Designing a minibinder against Pradovirus tail tubular protein A

The binder covers a surface of Pradovirus tail tubular protein A made of several strands, a nearby loop and a helical stretch, where nonpolar patches lie among charged side chains. All structures and binding outcomes here are computed predictions, and none has been measured.

Target sequence: MFITKLDVVNACLKTMGETKLNTLEEDHPYKDDALDLVDRVLRDTSSLALWFNVEWLKLQPQATSKYIMVPTDVLKVDPVPHCGVRRVAQRGRRLYDVARNKYEFDGPVTVKVARLLDFEDCPYEVQMFVRDDSVLRFQSDFDGDNTKYQKILQQRELSWINLKSEHIRQIKANPLYARASVDVLRQRVFNYSGHPWHSHTTFPG

Starting binder, 76 residues: SDEEEDKYIREAAAFALEFFLFKLKDVRKKSDKEIIKEVKKFAKEYAKDHGMSKKDAKKFEKFMVQMLKTIFKELQ

The two are predicted to dock like this:
């Protein structure tokens, strides 16, 4: 484990000139606000669906109900068409057949998912960005000094560049996958759906 | 219509191709011909698993192979 939630909370407190905590069990007026920001930033970062938390799942309908349940640690499911089940969306903990207006499925559905990992299980580059983005949001919300903001923003930009570089390095290990993942919408000869569903699994912009 | 149906089959093929490539091992050690052979096998299994008709499965495999060949061309 490289960076702890305590490290992030203490980095947030430092922007206010507050004394650091030795443990998260200590009381502090801003501790819960800092912890909430860490959790929120982690969810936002995990929603980018980077190399470390993207999975492909083949989900089976339950034998009796025919419902396809989504695992509780799945942050989001990319809705994709396929023959037989043309459009699929998540509604609560179940998949929904949008084209047929029903929850029952006669066979498995393959989905692309982004999982929500515990902060401690994330790669170092993810932890650094979550730390720095949390500190930036905390300082903006509770201190607001523009000079501090710019310095903290520079640090966050460095950790973002590092995270982006690591993601690119990881997906380039298979250049065919990297190409398919980024440019599916540009395969106009074969797939003119206009669906932006692959743009969410690469870097923003 | 047949044009609308082909659109959905192509969308499914693009999704399945991304999945196939995500799982593909040792890509640098394989020839284009070997990868095409693997994607054909994957497409047949995928189509069967997802209940595609014989007609749709044939189109699905064709589109996956065409899309893969386009990627080979673009990466040269």
């Amino acid at each position: 484990m490289f960076i702890t939630k305590l490290d992030v909370v203490n980095a947030c407190l430092k922007t206010m000139g507050e004394t650091k905590l030795n443990t998260l069990e200590e009381d502090h007026p801003y501790k819960d606000d800092a912890l909430d920001l860490v959790d929120r930033v982690l969810r936002d970062t995990s929603s980018l669906a980077l190399w470390f938390n993207v999975e492909w799942l083949k989900l089976q309908p339950q034998a009796t109900s025919k419902y396809i349940m989504v695992p509780t640690d799945v942050l989001k499911v990319d809705p994709v068409p396929h023959c037989g089940v043309r459009r699929v969306a998540q509604r609560g903990r179940r998949l929904y057949d949008v084209a047929r207006n029903k929850y029952e499925f006669d066979g498995p559905v393959t989905v692309k998912v982004a999982r929500l990992l515990d902060f401690e299980d994330c790669p170092y580059e993810v932890q650094m960005f979550v730390r720095d983005d949390s500190v930036l949001r905390f300082q903006s919300d509770f201190d607001g000094d523009n000079t501090k903001y710019q310095k903290i923003l520079q640090q966050r930009e460095l950790s973002w560049i590092n995270l982006k570089s690591e993601h690119i390095r990881q997906i380039k290990a298979n250049p065919l996958y990297a190409r398919a993942s980024v440019d599916v919408l540009r395969q106009r000869v074969f797939n003119y759906s206009g669906h932006p569903w692959h743009s969410h699994t690469t870097f923003p912009g | 219509s047949d044009e609308e149906e082909d659109k959905y089959i192509r969308e499914a093929a693009a999704f399945a191709l991304e999945f196939f490539l995500f799982k593909l091992k040792d890509v640098r050690k394989k020839s284009d011909k070997e990868i095409i052979k693997e994607v054909k096998k994957f497409a047949k299994e995928y189509a069967k698993d997802h209940g595609m008709s014989k007609k749709d499965a044939k189109k699905f495999e064709k589109f996956m192979v065409q899309m893969l060949k386009t990627i080979f061309k673009e990466l040269q």

At the start, binder helix 1 crosses the target's Trp56, Lys112 and Tyr177, helix 3 meets its Lys58 and Thr110, and helices 2 and 4 reach its Leu176. Each step mutates the template, the best binder so far.

Step 1. With the starting template as the baseline, Phe19Met+His50Tyr leaves predicted affinity about level. In helix 1, Met19 rests on the target's Trp56 and Thr110, as phenylalanine does. In helix 3, Tyr50 keeps histidine's contacts with target His82 and Thr110, adding Pro108 and a hydrogen bond to the Thr110 backbone. The extra contacts bring no net benefit, and the template stays.

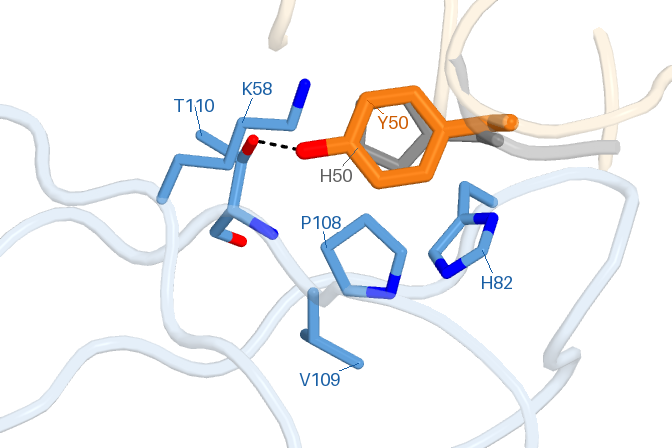
His50Tyr, old side chain gray and new orange, with target His82, Pro108 and Thr110 in blue. Dashes in these pictures mark polar contacts in a single prediction; only those that persist from model to model count as bonds in the text.

Step 2. Under Phe19Gly+Met67Gln, interaction with the target is predicted to be favored. Gly19 gives up the ring's packing against target Trp56 and Thr110, while position 67 in helix 4 only grazes target Gln187 before and after. The contacts do not explain the gain. Both mutations enter the template.

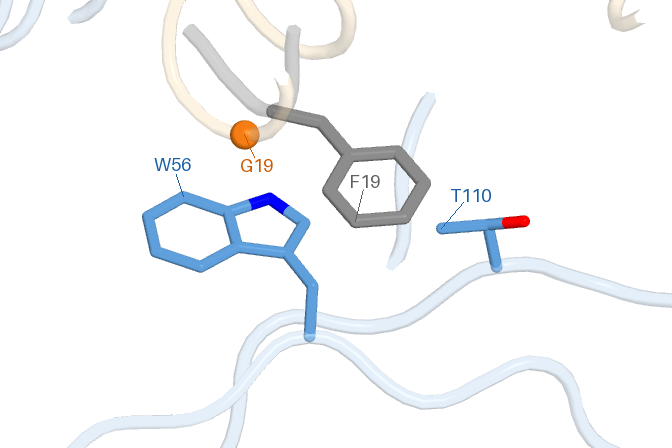
Phe19Gly beside target Trp56 and Thr110.

Step 3. The Glu11Lys+His50Tyr variant is expected to bind far less avidly than the template. In helix 1, Glu11 lies against target Pro81 and forms a salt bridge with Arg188, which lysine cannot make. Tyr50 trades target His82 for Cys83, Pro108 and Val109. Since His50Tyr is tolerated in step 1, the charge reversal is the likelier cause.

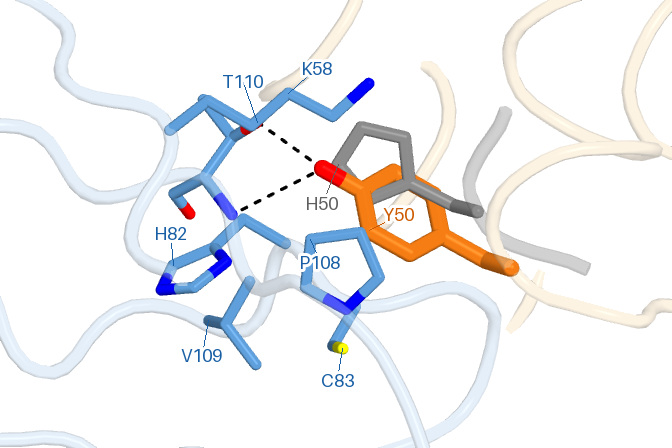
His50Tyr among target His82, Cys83, Pro108, Val109 and Thr110.

Step 4. Ala12Ser+Leu75Met disfavors predicted binding. Alanine in helix 1 hardly reaches target Pro81, whereas serine hydrogen-bonds to the target's Cys83 backbone. In helix 4, Met75 meets target Pro175 and Leu176 just as leucine does. A more flexible side chain may cost more to hold in place, but the contacts show no clear cause.

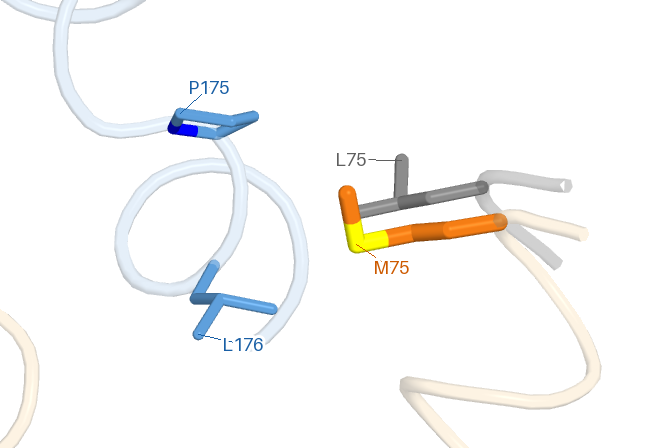
Leu75Met beside target Pro175 and Leu176.

Step 5. Relative to the template, Tyr8Ser+Gln67Pro lowers computed affinity. Position 8 in helix 1 moves from target Val85 to His82, and position 67 remains peripheral. The binder shifts, and its His50 and Met52 lose their packing on target His82 and Cys83. Either the missing ring or a proline straining helix 4 could be responsible.

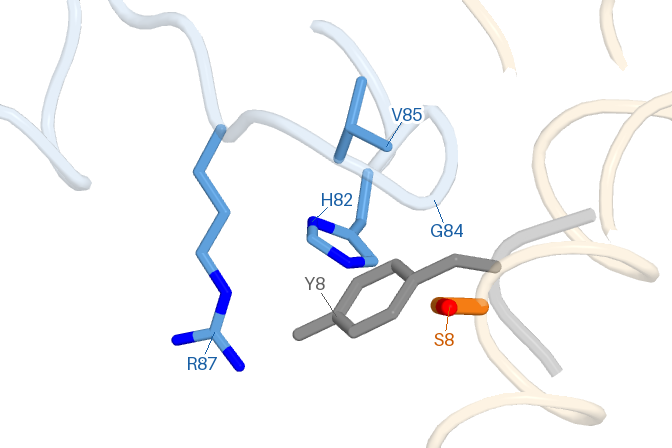
Tyr8Ser near target His82, Gly84, Val85 and Arg87.

Step 6. With Ala12Thr+Phe22His, the modelled interaction is favored. Thr12 replaces alanine's marginal contact by nestling against target His82 and hydrogen-bonding to its backbone. Further along helix 1, His22 keeps a flat ring against target Trp56 and Tyr177. Threonine's hydroxyl and methyl plausibly suit the loop, though neither mutation is tested alone. Both are carried forward.

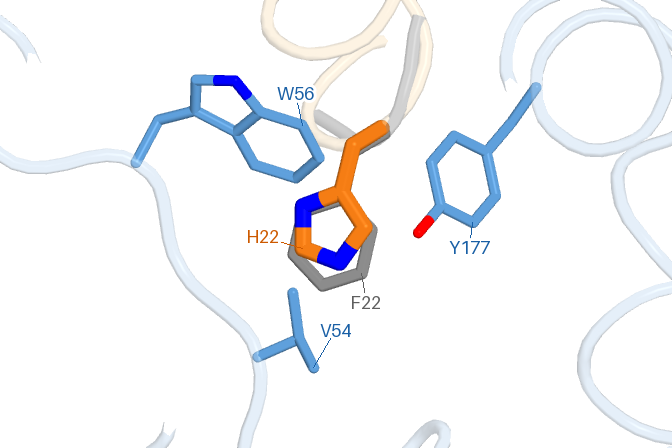
Phe22His beside target Val54, Trp56 and Tyr177.

Step 7. Lys7Glu+Arg28Asn is predicted to bind much less avidly than the template. Beforehand, Lys7 in helix 1 hydrogen-bonds through its backbone to target Asn191, and Arg28 in helix 2 skims target Ala173. The variant cannot be placed reliably, so contacts offer no explanation, although the pair does make the binder more negative.

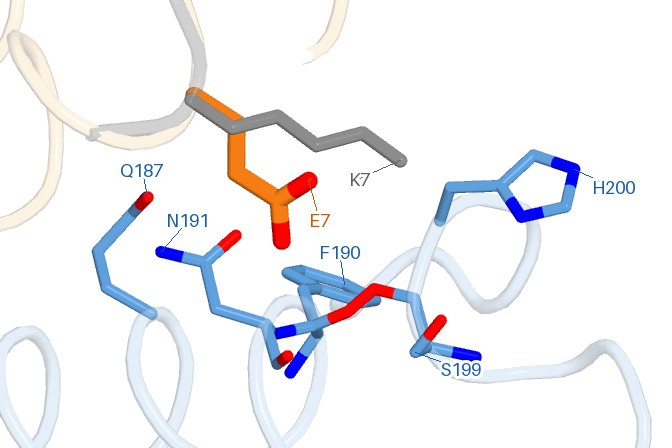
Lys7Glu, laid onto the template's pose, near target Gln187, Phe190 and Asn191.

Step 8. Glu11Gln+Leu21His, both in helix 1, strongly disfavors modelled binding. In the template, Glu11 hydrogen-bonds to target Asn191, while Leu21 covers target Leu176 and Tyr177 and bonds through its backbone to Asn174. No dependable pose emerges for the variant. The lost charge or a polar ring on a nonpolar patch may be at fault.

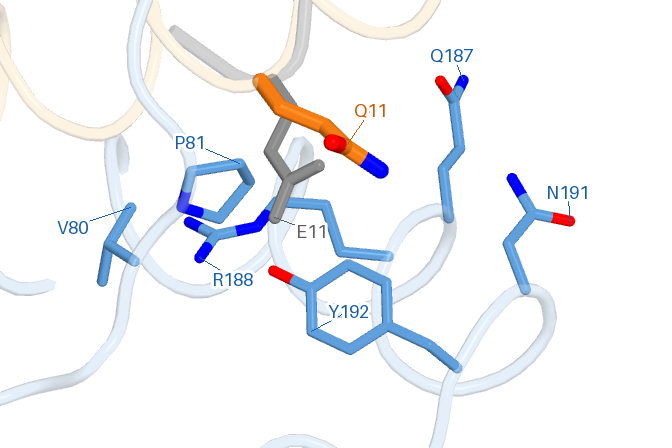
Glu11Gln with target Pro81, Arg188 and Asn191.

Step 9. Against the template, Glu11Ala+Val27Met lowers predicted affinity. Ala11 touches target Pro81 but cannot make glutamate's hydrogen bond to Asn191. In helix 2, Met27 extends valine's contact with target Leu176 to Asn174 and Pro175. The wider packing may fail to repay the loss of glutamate.

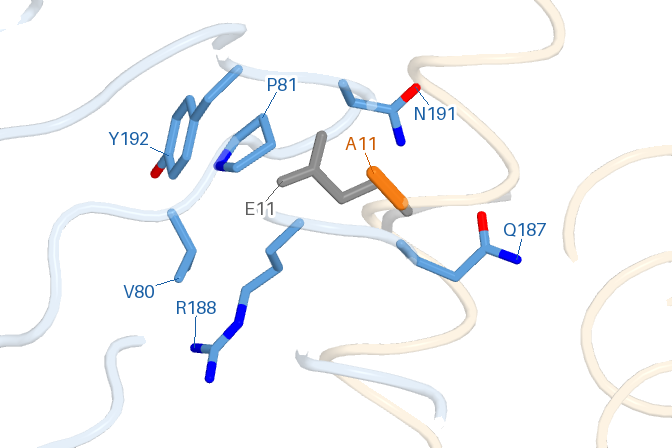
Glu11Ala with target Pro81, Arg188 and Asn191.

Step 10. Under Leu24Asn+Arg28Asn, interaction is expected to be favored. Position 24, in a binder loop, loses its faint contact with target Asn174. Where arginine only skims the surface, Asn28 fits against target Asn174, Pro175 and Leu176, hydrogen-bonding to Asn174 and the Leu176 backbone. A short amide seems to suit this spot, which casts suspicion on Lys7Glu in step 7, though Asn24 may also contribute here. The pair joins the template.

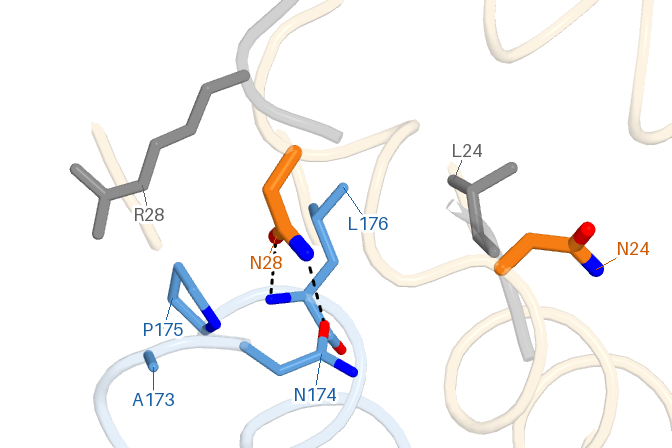
Arg28Asn and Leu24Asn with target Ala173, Asn174, Pro175 and Leu176.

Step 11. The Asn28Leu+Phe72Met variant is predicted to bind far less avidly than the template. Leu28 loses both of asparagine's hydrogen bonds and retains only target Pro175. In helix 4, Met72 gives up phenylalanine's contact with target Leu176. The binder shifts, and its Glu18 loses a hydrogen bond to target Ser181. Loosening two holds on Leu176 at once may explain the drop.

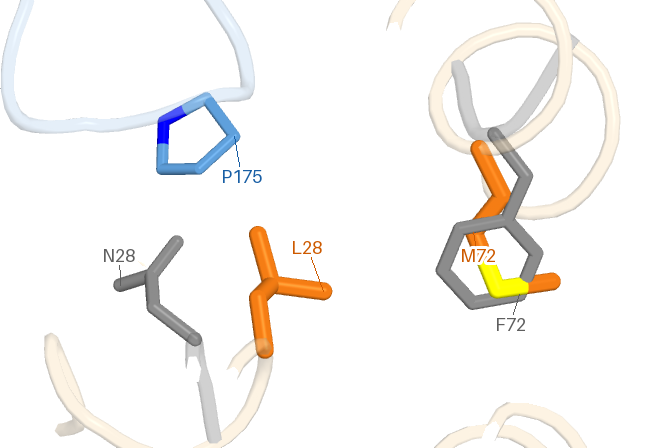
Asn28Leu and Phe72Met near target Pro175, with the old binder laid onto the new pose.

Step 12. Glu11Arg+Glu18Lys, within helix 1, heavily disfavors computed binding. The template's Glu11 bonds to target Asn191, and its Glu18 forms a salt bridge with target Lys112 and a hydrogen bond with Ser181. The variant has no trustworthy placement. Repulsion from Lys112 is plausible, but either charge reversal could matter.

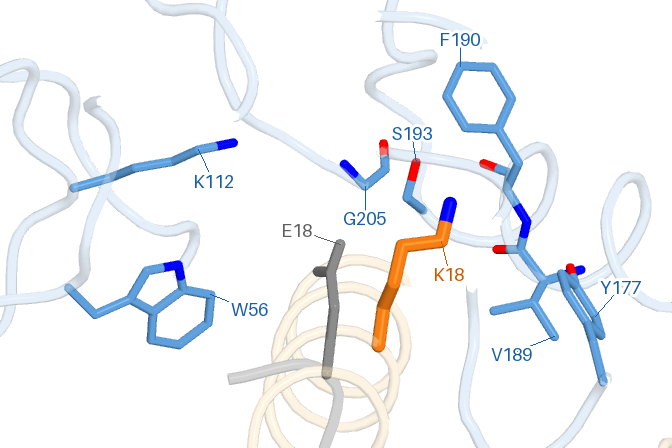
Glu18Lys with target Trp56, Lys112 and Tyr177.

Step 13. With the template as the baseline, Glu5Leu+Asp49His sharply lowers predicted affinity. Glu5 in helix 1 only brushes target Arg86, whereas Asp49 in helix 3 forms a salt bridge with target Lys58. Losing that charge pair is a reasonable explanation, although the variant's pose is too uncertain to show new contacts.

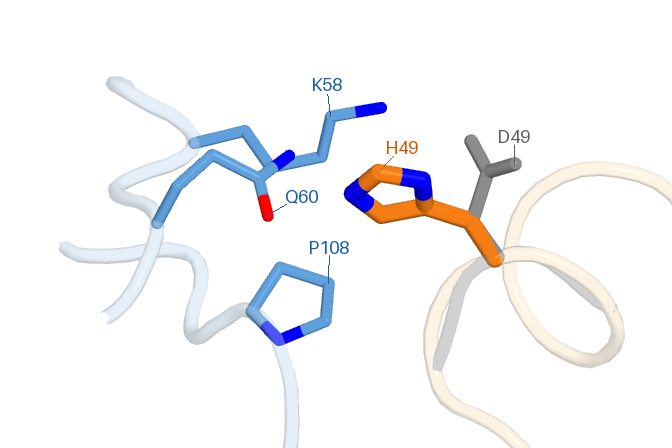
Asp49His, laid onto the template's pose, near target Lys58, Gln60 and Pro108.

Step 14. Under Phe15Tyr+Glu74Phe, the modelled interaction is strongly disfavored. Phe15 in helix 1 sits among target Trp56, Val80, Thr110, Val111 and Lys112, and Glu74 in helix 4 pairs with target Arg179. The variant finds no convincing pose. An added hydroxyl may fit poorly in that largely nonpolar pocket, and phenylalanine cannot replace a salt bridge.

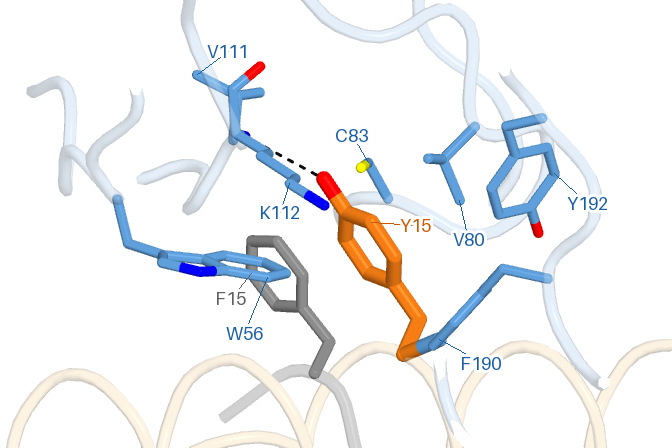
Phe15Tyr with target Trp56, Val80, Val111 and Lys112.

Step 15. Asn28Pro+Gln67Arg is expected to bind less avidly than the template. Pro28 lacks asparagine's hydrogen bonds and scarcely reaches target Asn174 and Leu176. Gln67 by now hydrogen-bonds to target Asp183, while Arg67 merely grazes target Arg179 and Ala180. Lost polar contacts at either position could account for the decline.

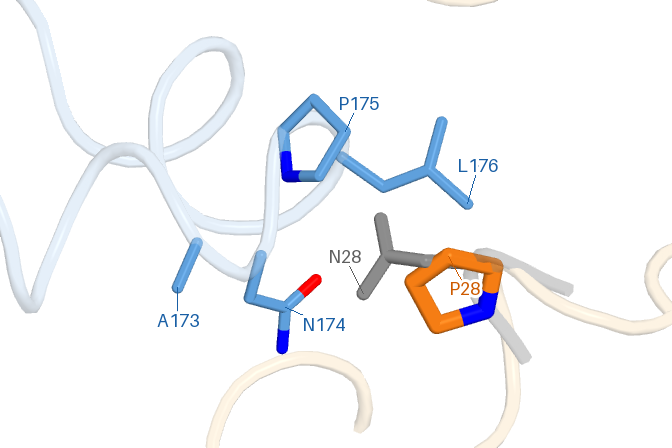
Asn28Pro beside target Asn174, Pro175 and Leu176.

Step 16. Arg10Leu+His50Tyr disfavors predicted binding. Position 10 in helix 1 hardly meets target Gln187 with either side chain. Tyr50 keeps target His82 and Thr110 and adds Lys58, Pro108 and Val109, but the binder's Tyr46 loses contact with Thr110. Crowding in helix 3 or the removed charge may outweigh the additions, and the template stays.

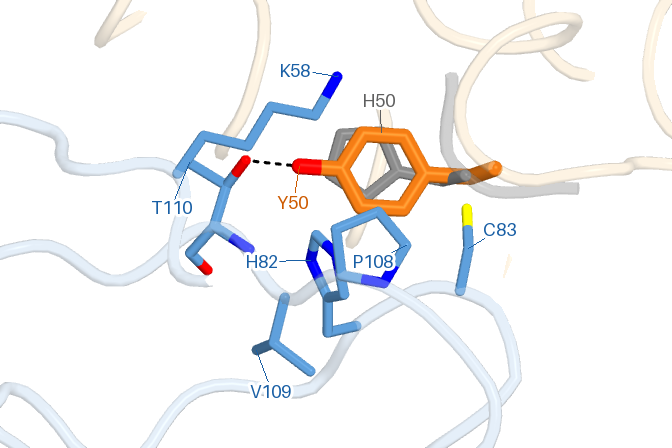
His50Tyr among target Lys58, His82, Pro108, Val109 and Thr110.

The best design is the template from step 10, predicted to bind far better than the start. It carries Ala12Thr+Phe19Gly+Phe22His+Leu24Asn+Arg28Asn+Met67Gln.

Final binder: SDEEEDKYIRETAAFALEGFLHKNKDVNKKSDKEIIKEVKKFAKEYAKDHGMSKKDAKKFEKFMVQQLKTIFKELQ

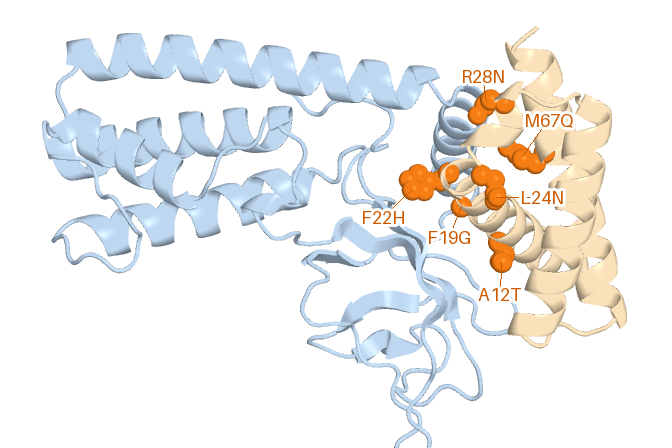
The final complex, target pale blue and binder pale orange, with side chains that differ from the start as orange spheres.

Because the mutations come in pairs, preferences at single positions are inferences. The predictions favor a nonpolar foundation, with binder Phe15 in the pocket beside target Trp56, and binder Leu21, Ile71, Phe72 and Leu75 around target Leu176. Histidine serves as the ring at binder position 22, and position 19 needs no side chain.

Around this core, they favor acidic residues at binder positions 18, 49 and 74, facing target Lys112, Lys58 and Arg179, and glutamate at 11, near target Asn191. Neutral hydrogen-bonding side chains complete the interface: binder Thr12 at the target's Cys83 loop, Asn28 at its Asn174 and Leu176, and Gln67 at its Asp183.

The predictions argue against removing or reversing those negative charges, adding polarity at binder positions 15 and 21, and putting proline in the helices. Extra contact alone is a poor guide: tyrosine at binder position 50 touches more of the target than histidine, yet no variant carrying it improves predicted binding.